Engineer: Here are the two chains. The target is a GIY-YIG domain-containing protein from Eubacteriales, possibly one domain of a longer sequence: MRDKIIRINWNKACLLDEAIASELSNTQGLYYISRVFGNKETSLYLGIATKNNTIRHRLIGHRDSWLRRYRGKIYIRIGHVIYPIKPDSSIIDHAESAILYEQSAVFYKNTSKTKSYSYKDLYRIENEGDIFELKPIIRMHDQE
The binder is a nanobody of 112 residues, and this is its starting sequence, our first reference: EVQLVESGGGLVQAGGSLRLSCVASGITLGRTLMAWYRQPPGNERDWVATIYRSDTAYADSVKGRFTVSRDNAKNTLYLQMNSLEPEDTATYYCWDIINNIWGQGTLVTVSS

Computed backbone of the complex, before any changes:
């Protein structure tokens, strides 16, 4: 049985408004939201932008809704799939699903994809760069 | 110090060809995710092509006409543009996505 790989590079964390302004967010991919409050960094949310959307549009939506209620500083790490190159929406969605299933306790503001993983092809997820609480390697197993 | 410098732009008639170069210093192009983007006059930047190691991808509007390549010995990224059309007129940028470094751009003008 052959392993398939999704490799993601995570850019250095920056403040929410810096991420929104950056050309890095004018792309499709993944984003990792954390908060620094009282000198403690806490992971909040993992999300994606696919199809006709960008990470920037997603971040603006979050900023203008649930994120504005958080005290402290909101940080964003932007993730791009570097293998396979120029991934379609299904690859980005697969990566999100695998990470959220494996690390649901870390991303406690996420409410979907945290309790089941239903993809037939099993991927190894490799996270590199500024990954904070992301696991460097996630290997999915068949669900029963 | 990391720099990306594009060159090879200019004026060309429709149907013609140009090869753009992007020379990198301070980074190794073979180990990063590189892209070509273009900004038509008065418009937003549009994705053209991406390369990572030996894998490439292209925007539908340029498939079959443009080819991205890399020469690791010269630490240089290339964009070969064939069958140029007036709609290809733009400033072309190379972008190191992983390190978030843009070149300053090179202007391509395609006349009818």
């Amino acid at each position: 049985m052959r392993d398939k790989i999704i490799r993601i590079n995570w850019n250095k964390a920056c403040l929410l408004d810096e991420a929104i302004a950056s050309e890095l967010s004018n792309t499709q991919g993944l984003y990792y939201i954390s908060r620094v409050f009282g000198n403690k960094e806490t992971s909040l949310y993992l999300g994606i932008a696919t199809k006709n959307n960008t990470i920037r549009h997603r971040l603006i939506g979050h900023r203008d809704s649930w994120l504005r209620r958080y005290r402290g500083k909101i940080y964003i790490r932007i993730g791009h799939v570097i293998y396979p190159i120029k991934p379609d929406s299904s690859i980005i969605d697969h990566a999100e699903s695998a990470i959220l299933y494996e690390q649901s306790a870390v991303f406690y503001k996420n409410t979907s994809k945290t309790k089941s993983y239903s993809y037939k092809d099993l991927y190894r997820i490799e996270n590199e760069g500024d990954i904070f609480e992301l696991k460097p390697i996630i290997r999915m197993h068949d669900q029963e | 110090e990391v720099q990306l410098v594009e060159s090879g732009g200019g004026l060309v008639q429709a149907g013609g060809s140009l090869r753009l170069s992007c020379v990198a210093s301070g980074i190794t192009l073979g180990r990063t995710l590189m892209a070509w983007y273009r900004q038509p006059p008065g418009n937003e930047r549009d994705w053209v092509a991406t390369i990572y190691r030996s894998d490439t991808a292209y925007a539908d509007s340029v498939k079959g006409r443009f080819t991205v390549s890399r020469d690791n010995a010269k630490n240089t990224l290339y964009l070969q543009m064939n069958s140029l059309e007036p709609e290809d007129t733009a400033t072309y940028y190379c972008w190191d996505i992983i390190n978030n470094i843009w070149g300053q751009g090179t202007l391509v003008t395609v006349s009818s």
Which part of the target are we discussing?

Analyst: A patch built around the target strands holding R7 and N9 and H80 to Y83. Helix residues E23 and L24 border it, as do loop residues N11, S22, N26, T27, I85 and K86. It mixes greasy surface, polar groups and positive charge. The structures here are models and the binding effects are estimates drawn from them; no experiment has tested either. The starting binder has no reliable placement on the target. Residues are numbered sequentially along each chain, not by an antibody scheme.

Engineer: Take Y52F in CDR2 with I97L in CDR3. The first removes tyrosine's hydroxyl but keeps the ring; the second reshapes a greasy side chain. Neither old residue has a dependable contact. Is this pair deleterious to predicted binding of the target?

Analyst: No, it is predicted to be roughly neutral, so the reference stays as it is. F52 and L97 have no trustworthy placement either. Both swaps are conservative, which may be why little changes.

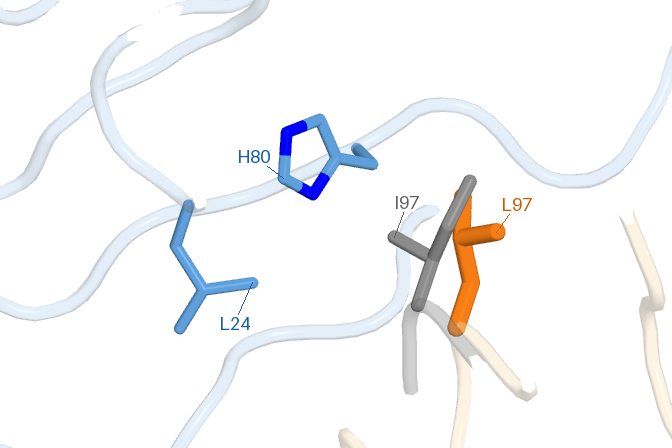
Close-up of I97L, with the old side chain in gray, the new one in orange and the target's L24 and H80 in blue. Only one of the repeated predictions is pictured each time, with dashes for its possible hydrogen bonds; the description keeps to bonds found in a majority of the models.

Engineer: Next, Y52A in CDR2 and N100K in CDR3. Alanine strips away the aromatic ring, and lysine brings a positive charge. The model can't say what Y52 or N100 touches. What is the expected binding outcome?

Analyst: Probably diminished binding, by a plain margin. The reference is unchanged. A52 and K100 can't be placed with confidence, so no contact explains the drop, and the two effects can't be separated.

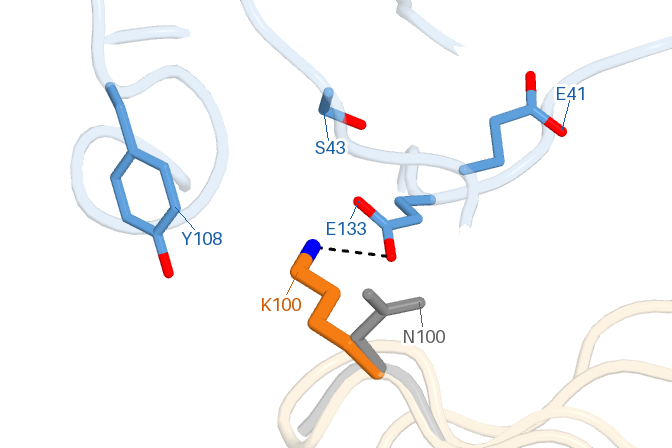
Close-up of N100K, the old binder laid onto the new pose, with the target's E41, S43, Y108 and E133.

Engineer: Now A57Y in CDR2 with N100L in CDR3: a tiny side chain becomes a bulky aromatic one, and a polar one becomes greasy. The old contacts are again unresolved. Hypothetically, would this make the binder worse at binding the target or better?

Analyst: Worse, according to the predictions, and clearly so. We keep the same reference. Y57 and L100 remain without a reliable position, so the model offers no cause.

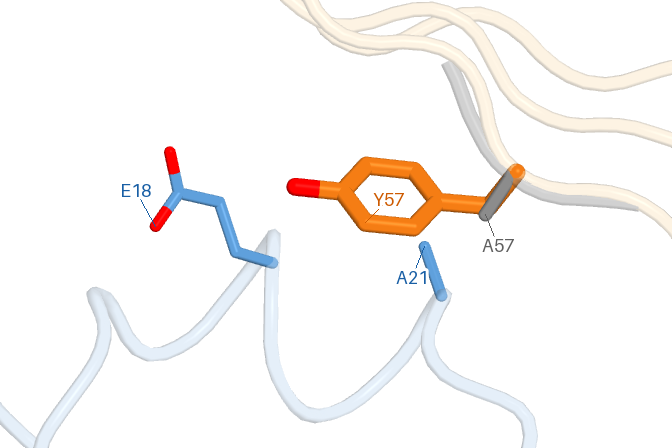
Close-up of A57Y, the old binder laid onto the new pose, with the target's E18 and A21.

Engineer: Consider D55Y in CDR2 and I98L in CDR3. The first trades a negative charge for an aromatic ring; the second swaps one greasy side chain for another. Neither D55 nor I98 has a contact we can trust. Is predicted binding impaired?

Analyst: Yes, it is predicted to be impaired, plainly rather than drastically. This mutant is set aside. Y55 and L98 are no better resolved than the residues they replace, and the reason stays open.

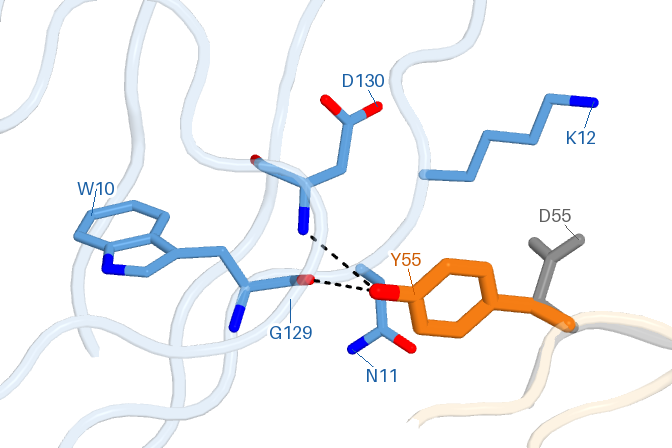
Close-up of D55Y, the old binder laid onto the new pose, with the target's W10, N11, K12, G129 and D130.

Engineer: L33P in CDR1 and T50V in CDR2 come next. Proline restricts the backbone, while valine gives up threonine's hydroxyl at similar size. Both starting residues lack a clear partner. Evaluate the effect on the predicted affinity of the binder for the target.

Analyst: Predicted affinity decreases, again by a plain margin, so the reference holds. P33 and V50 have no dependable contacts. Proline's rigidity could disturb the CDR1 loop, but that is only a guess.

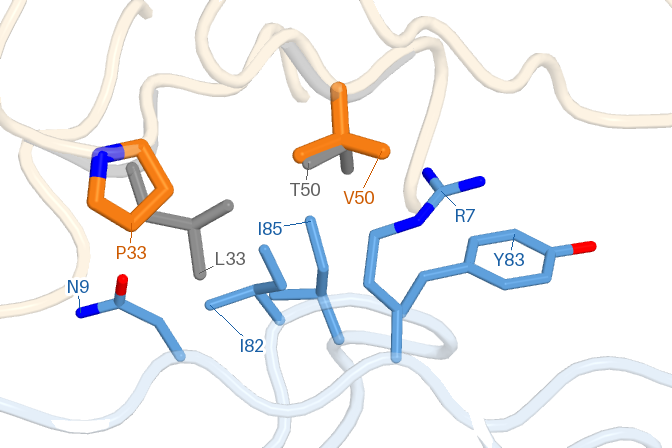
Close-up of T50V and L33P, the old binder laid onto the new pose, with the target's R7, N9, I82, Y83 and I85.

Engineer: Then T56V in CDR2 with I98Y in CDR3. One loses a hydroxyl, the other gains an aromatic ring. The contacts of T56 and I98 are still undefined. True or false: this mutant is predicted to bind the target less tightly than the reference does.

Analyst: True, it is predicted to bind less tightly, and the gap is clear. It isn't carried forward. V56 and Y98 can't be located reliably, so the structure is silent on why.

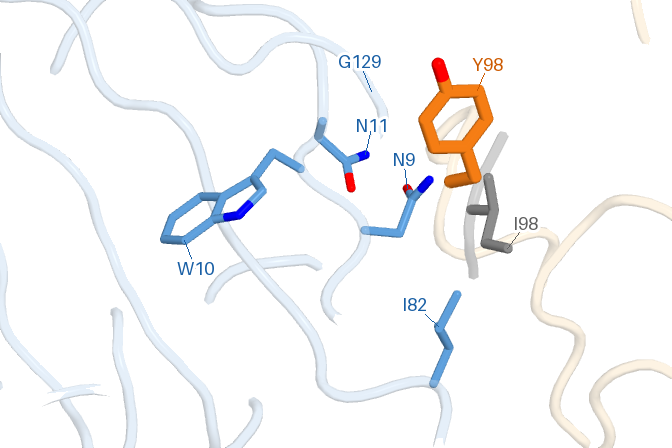
Close-up of I98Y, with the target's N9, W10, N11, I82 and G129.

Engineer: What about Y52R in CDR2 and W95F in CDR3? Arginine replaces an aromatic ring with a long, positively charged chain, and phenylalanine is a smaller aromatic than tryptophan. No contact is established for either old residue. Is the pair deleterious to predicted binding?

Analyst: Yes, it is predicted to be deleterious, to a plain degree, and the reference remains. R52 and F95 have no settled position. The patch contains R7, so an added positive charge may be unwelcome, though no modelled contact confirms it.

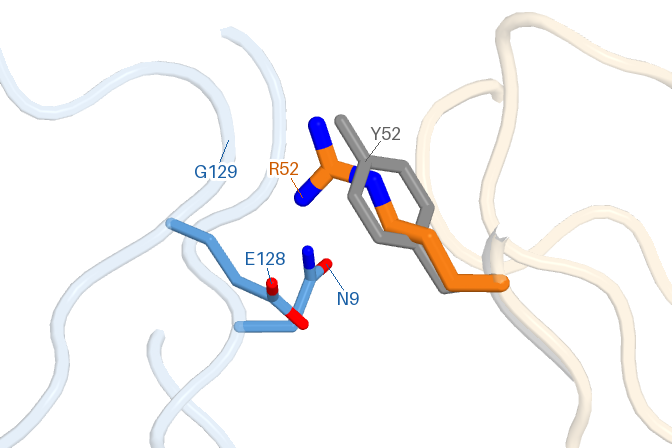
Close-up of Y52R, the old binder laid onto the new pose, with the target's N9, E128 and G129.

Engineer: Two more in CDR2: I51T and T56S. The first turns a greasy side chain into a smaller polar one; the second trims a methyl group but keeps the hydroxyl. I51 and T56 have no resolved contacts. What is the expected binding outcome?

Analyst: Probably improved binding, by a plain margin, so this mutant becomes the reference. T51 and S56 can now be placed, each just grazing the target's I85. Contacts that slight don't account for the gain, and the pair doesn't show which substitution matters.

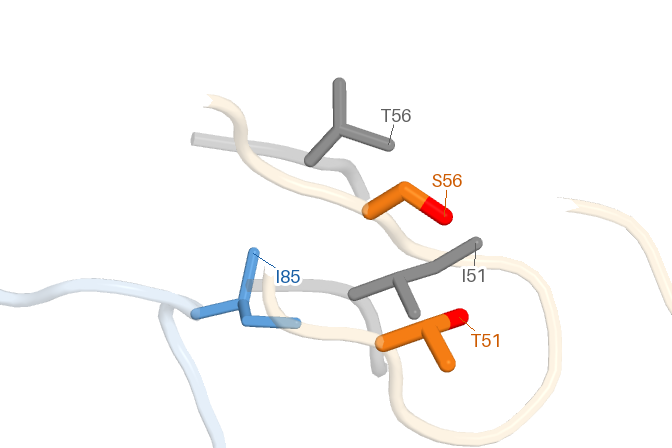
Close-up of I51T and T56S, with the target's I85.

Engineer: On that new reference, try L33Y in CDR1 and I98P in CDR3. L33 rests against the target's I82. I98 lies against N9, and its backbone hydrogen-bonds to N11. Hypothetically, would these changes make the binder worse at binding the target or better?

Analyst: Better, and by a large margin in the predictions; this is the new reference. Y33 still covers I82, and P98 keeps both the N9 contact and the backbone bond to N11. Elsewhere, the binder's Y52 gains a hydrogen bond to R7 and contact with Y83. Those gains probably contribute, but credit can't be divided between the two substitutions.

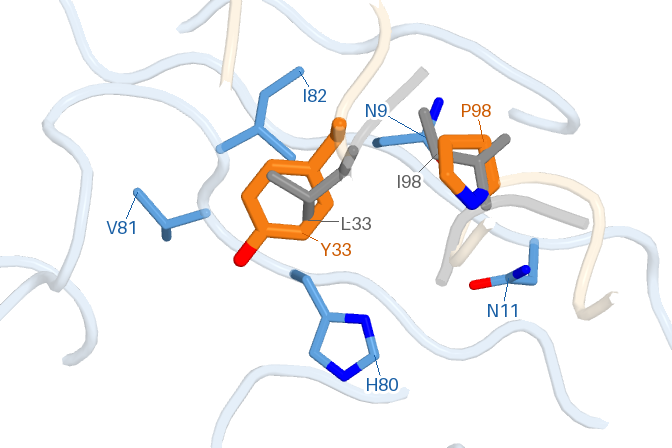
Close-up of I98P and L33Y, with the target's N9, N11, H80, V81 and I82.

Engineer: Now Y33I in CDR1 with R53M in CDR2. Y33 sits against I82, while R53 places its positive charge near the target's R7, which carries the same charge. Methionine would remove that clash. Is predicted binding impaired?

Analyst: Yes, it is predicted to be severely impaired, and the reference stands. I33 still meets I82, M53 finds no lasting partner, and the binder's Y52 loses its contact with Y83. That loss may be part of the problem. Removing the like charge doesn't rescue this pair, though its own effect remains unknown.

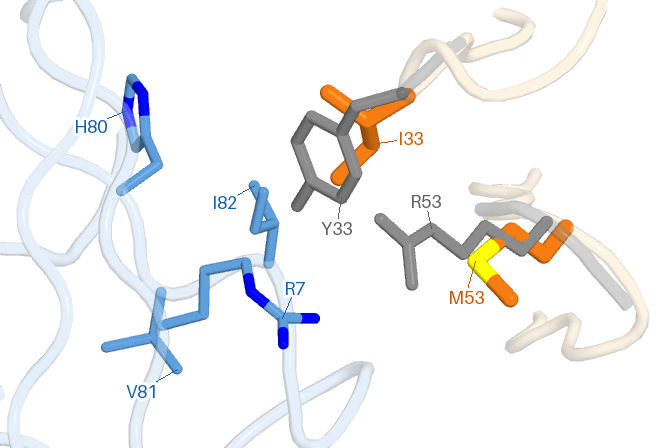
Close-up of Y33I and R53M, with the target's R7, H80, V81 and I82.

Engineer: Back in CDR2, T50N and Y52P. T50 lies against I85. Y52 hydrogen-bonds to R7 and covers I82 and Y83. Evaluate the effect on the predicted affinity of the binder for the target.

Analyst: Predicted affinity decreases, and the drop is large. We stay with the reference. Neither N50 nor P52 can be placed reliably. Proline has no aromatic ring or hydroxyl to replace what Y52 offers, a likely factor, though T50N may contribute too.

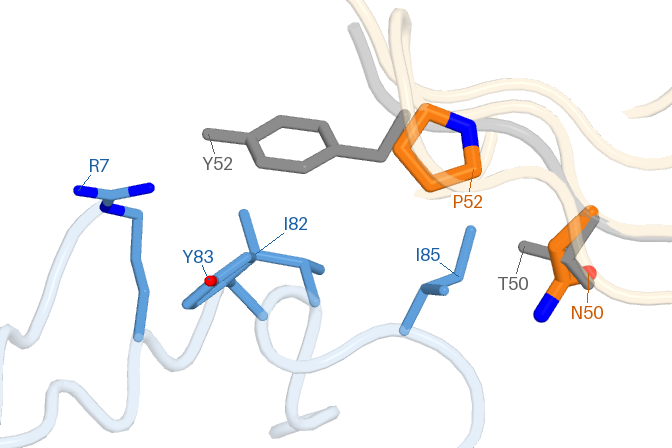
Close-up of Y52P and T50N, the variant laid onto the earlier design's pose, with the target's R7, I82, Y83 and I85.

Engineer: Y52N in CDR2 comes with I97V in CDR3. Y52 has the R7, I82 and Y83 contacts just described, and I97 offers a backbone hydrogen bond to N11. Valine is only slightly smaller than isoleucine. True or false: this mutant is predicted to bind the target less tightly than the reference does.

Analyst: True, it is predicted to bind far less tightly, so nothing is carried over. N52 and V97 both lack a dependable placement. Asparagine is polar but has no ring to cover I82 and Y83, which probably hurts; the share due to I97V is unknown.

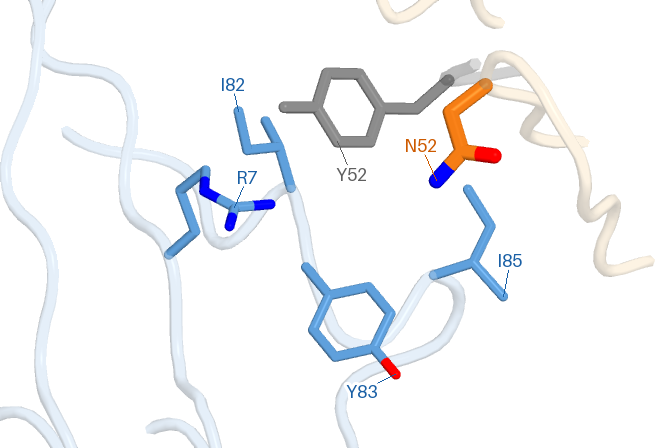
Close-up of Y52N, with the target's R7, I82, Y83 and I85.

Engineer: Consider Y33L in CDR1 and I97L in CDR3. The first restores the starting residue at 33. Y33 rests on I82, and I97 holds N11 through its backbone. Is the pair deleterious to predicted binding?

Analyst: Yes, it is predicted to be strongly deleterious, and the reference is kept. Yet L33 still meets I82, and L97 retains the backbone bond to N11 while adding contact with H80. These contacts don't explain the fall. Losing the aromatic ring at 33 may matter, but the pair can't prove it.

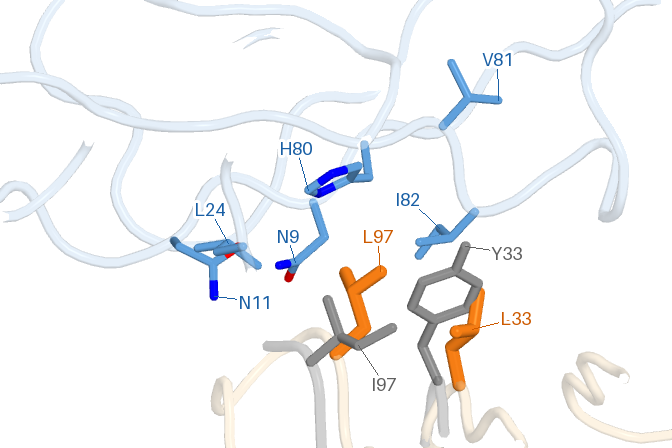
Close-up of I97L and Y33L, with the target's N9, N11, L24, H80, V81 and I82.

Engineer: Next are Y52Q and A57N, both in CDR2. Y52 bonds to R7 and covers I82 and Y83; the small A57 nestles against I85 and K86. Both replacements are polar. What is the expected binding outcome?

Analyst: Probably much diminished binding, leaving the reference in place. Q52 and N57 lose any reliable position. Glutamine could still hydrogen-bond, but it lacks the aromatic surface, a plausible weakness. The larger, polar N57 may also fit poorly.

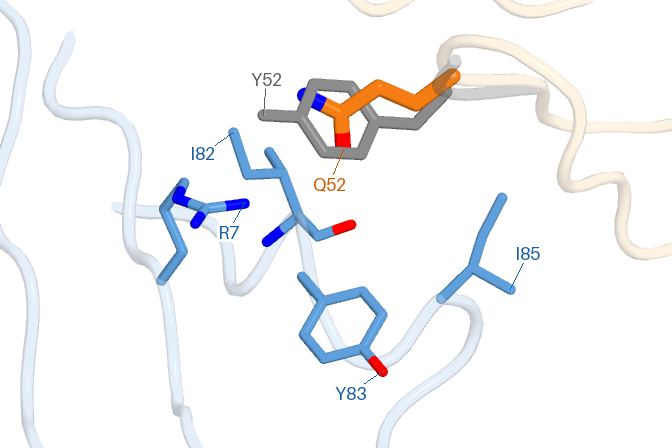
Close-up of Y52Q, the variant laid onto the earlier design's pose, with the target's R7, I82, Y83 and I85.

Engineer: Try Y33S in CDR1 with T51I in CDR2. Y33 covers I82, and T51 only brushes I85. Serine is small and polar, while isoleucine is the starting residue at 51. Hypothetically, would this make the binder worse at binding the target or better?

Analyst: Worse, by a wide margin in the predictions. The reference doesn't change. S33 and I51 have no trustworthy contacts. Serine has little greasy surface to offer I82, which may be one cause, but T51I is not cleared.

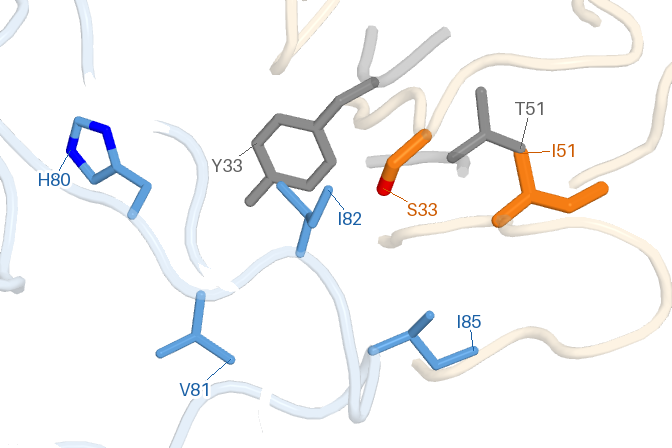
Close-up of Y33S and T51I, with the target's H80, V81, I82 and I85.

Engineer: Two in CDR3: I97H and N99Q. I97 bonds to N11 through its backbone, and N99 makes only marginal contact with N11. Histidine is more polar than isoleucine; glutamine is a longer relative of asparagine. Is predicted binding impaired?

Analyst: Yes, it is predicted to be badly impaired, so the reference survives. H97 and Q99 can't be placed with confidence. A backbone bond doesn't use the side chain directly, but the side chain can still influence how the loop sits. That is an inference, and either substitution could be responsible.

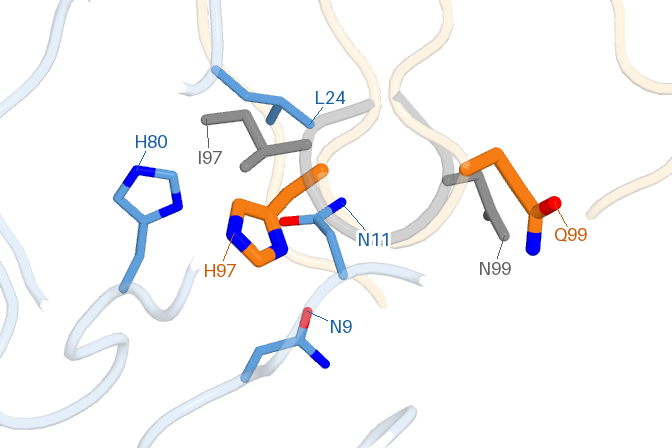
Close-up of I97H and N99Q, the variant laid onto the earlier design's pose, with the target's N9, N11, L24 and H80.

Engineer: Now T50L and Y52F in CDR2. T50 lies against I85, and Y52 has its bond to R7 and its contacts with I82 and Y83. Leucine is bulkier and greasier than threonine; phenylalanine lacks only the hydroxyl. Evaluate the effect on the predicted affinity of the binder for the target.

Analyst: Predicted affinity decreases sharply, and the reference is retained. Neither L50 nor F52 keeps a reliable placement. F52 can't supply the hydroxyl, and L50 adds bulk; either could contribute.

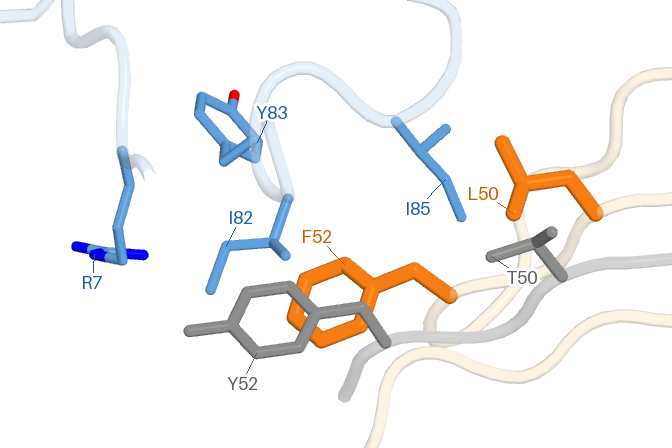
Close-up of Y52F and T50L, with the target's R7, I82, Y83 and I85.

Engineer: Y52F again, this time with T51I, also in CDR2. T51 skims I85, and Y52 bonds to R7 while covering I82 and Y83. True or false: this mutant is predicted to bind the target less tightly than the reference does.

Analyst: True, it is predicted to bind much less tightly. I51 still skims I85, and F52 still covers I82 and Y83, but the hydrogen bond to R7 is gone. That missing bond is a likely contributor, with T51I an unresolved second factor.

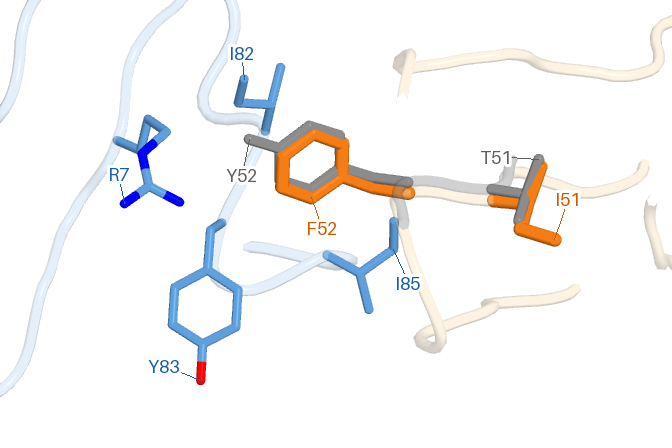
Close-up of Y52F and T51I, with the target's R7, I82, Y83 and I85.

Engineer: So which design finishes as the overall best, and how does it sit on the target?

Analyst: The mutant carrying L33Y, I51T, T56S and I98P, predicted to be far better than the start, with a confidently modelled interface. Its sequence is: EVQLVESGGGLVQAGGSLRLSCVASGITLGRTYMAWYRQPPGNERDWVATTYRSDSAYADSVKGRFTVSRDNAKNTLYLQMNSLEPEDTATYYCWDIPNNIWGQGTLVTVSS

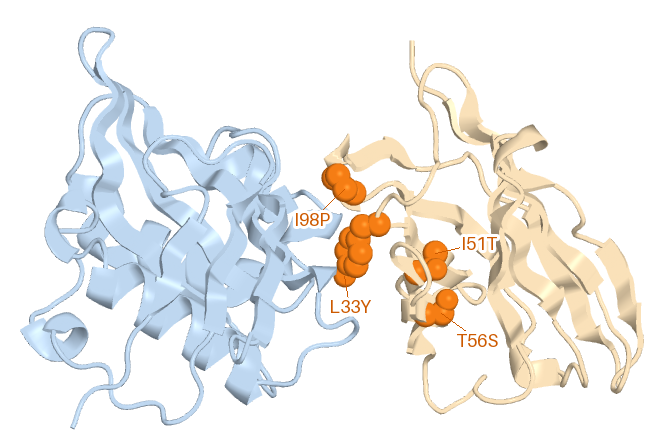
The whole final complex, target in pale blue and binder in pale orange, with the side chains that differ from the start shown as orange spheres.

Engineer: What does this target want from a binder?

Analyst: The predictions favor a tyrosine at 52, where the ring covers I82 and Y83 and the hydroxyl can serve R7. Every replacement tried there in the placed binder goes with a large predicted loss, though always alongside a second substitution. Y52F is roughly neutral with I97L in the unplaced start, so the value of the hydroxyl seems to depend on context.

At 33, they favor an aromatic side chain over I82; isoleucine, leucine and serine all appear in much weaker pairs. Near I85 and K86, modest side chains look best: threonine at 50 and 51, serine at 56, alanine at 57. D55 also lies against I85, and its one replacement, tyrosine, comes in a losing pair.

In CDR3, P98 meets N9, and the backbones of 97 and 98 both hold N11. Isoleucine is the safest choice at 97, since valine, leucine and histidine all accompany large losses in the placed binder. W95 covers E23 and L24, and N100 also meets L24; keep both, as their replacements appear only in weaker pairs. Framework W47 against K86 and W102 against E23 are untested but worth preserving.

Avoid losing the ring at 52 or 33, and avoid bulk at 50 or 57. R53 near R7 looks like a flaw, but the only replacement tried, methionine, comes in a failing pair, so that question stays open. Since every mutant here carries two substitutions, these are leanings for each position, not proofs.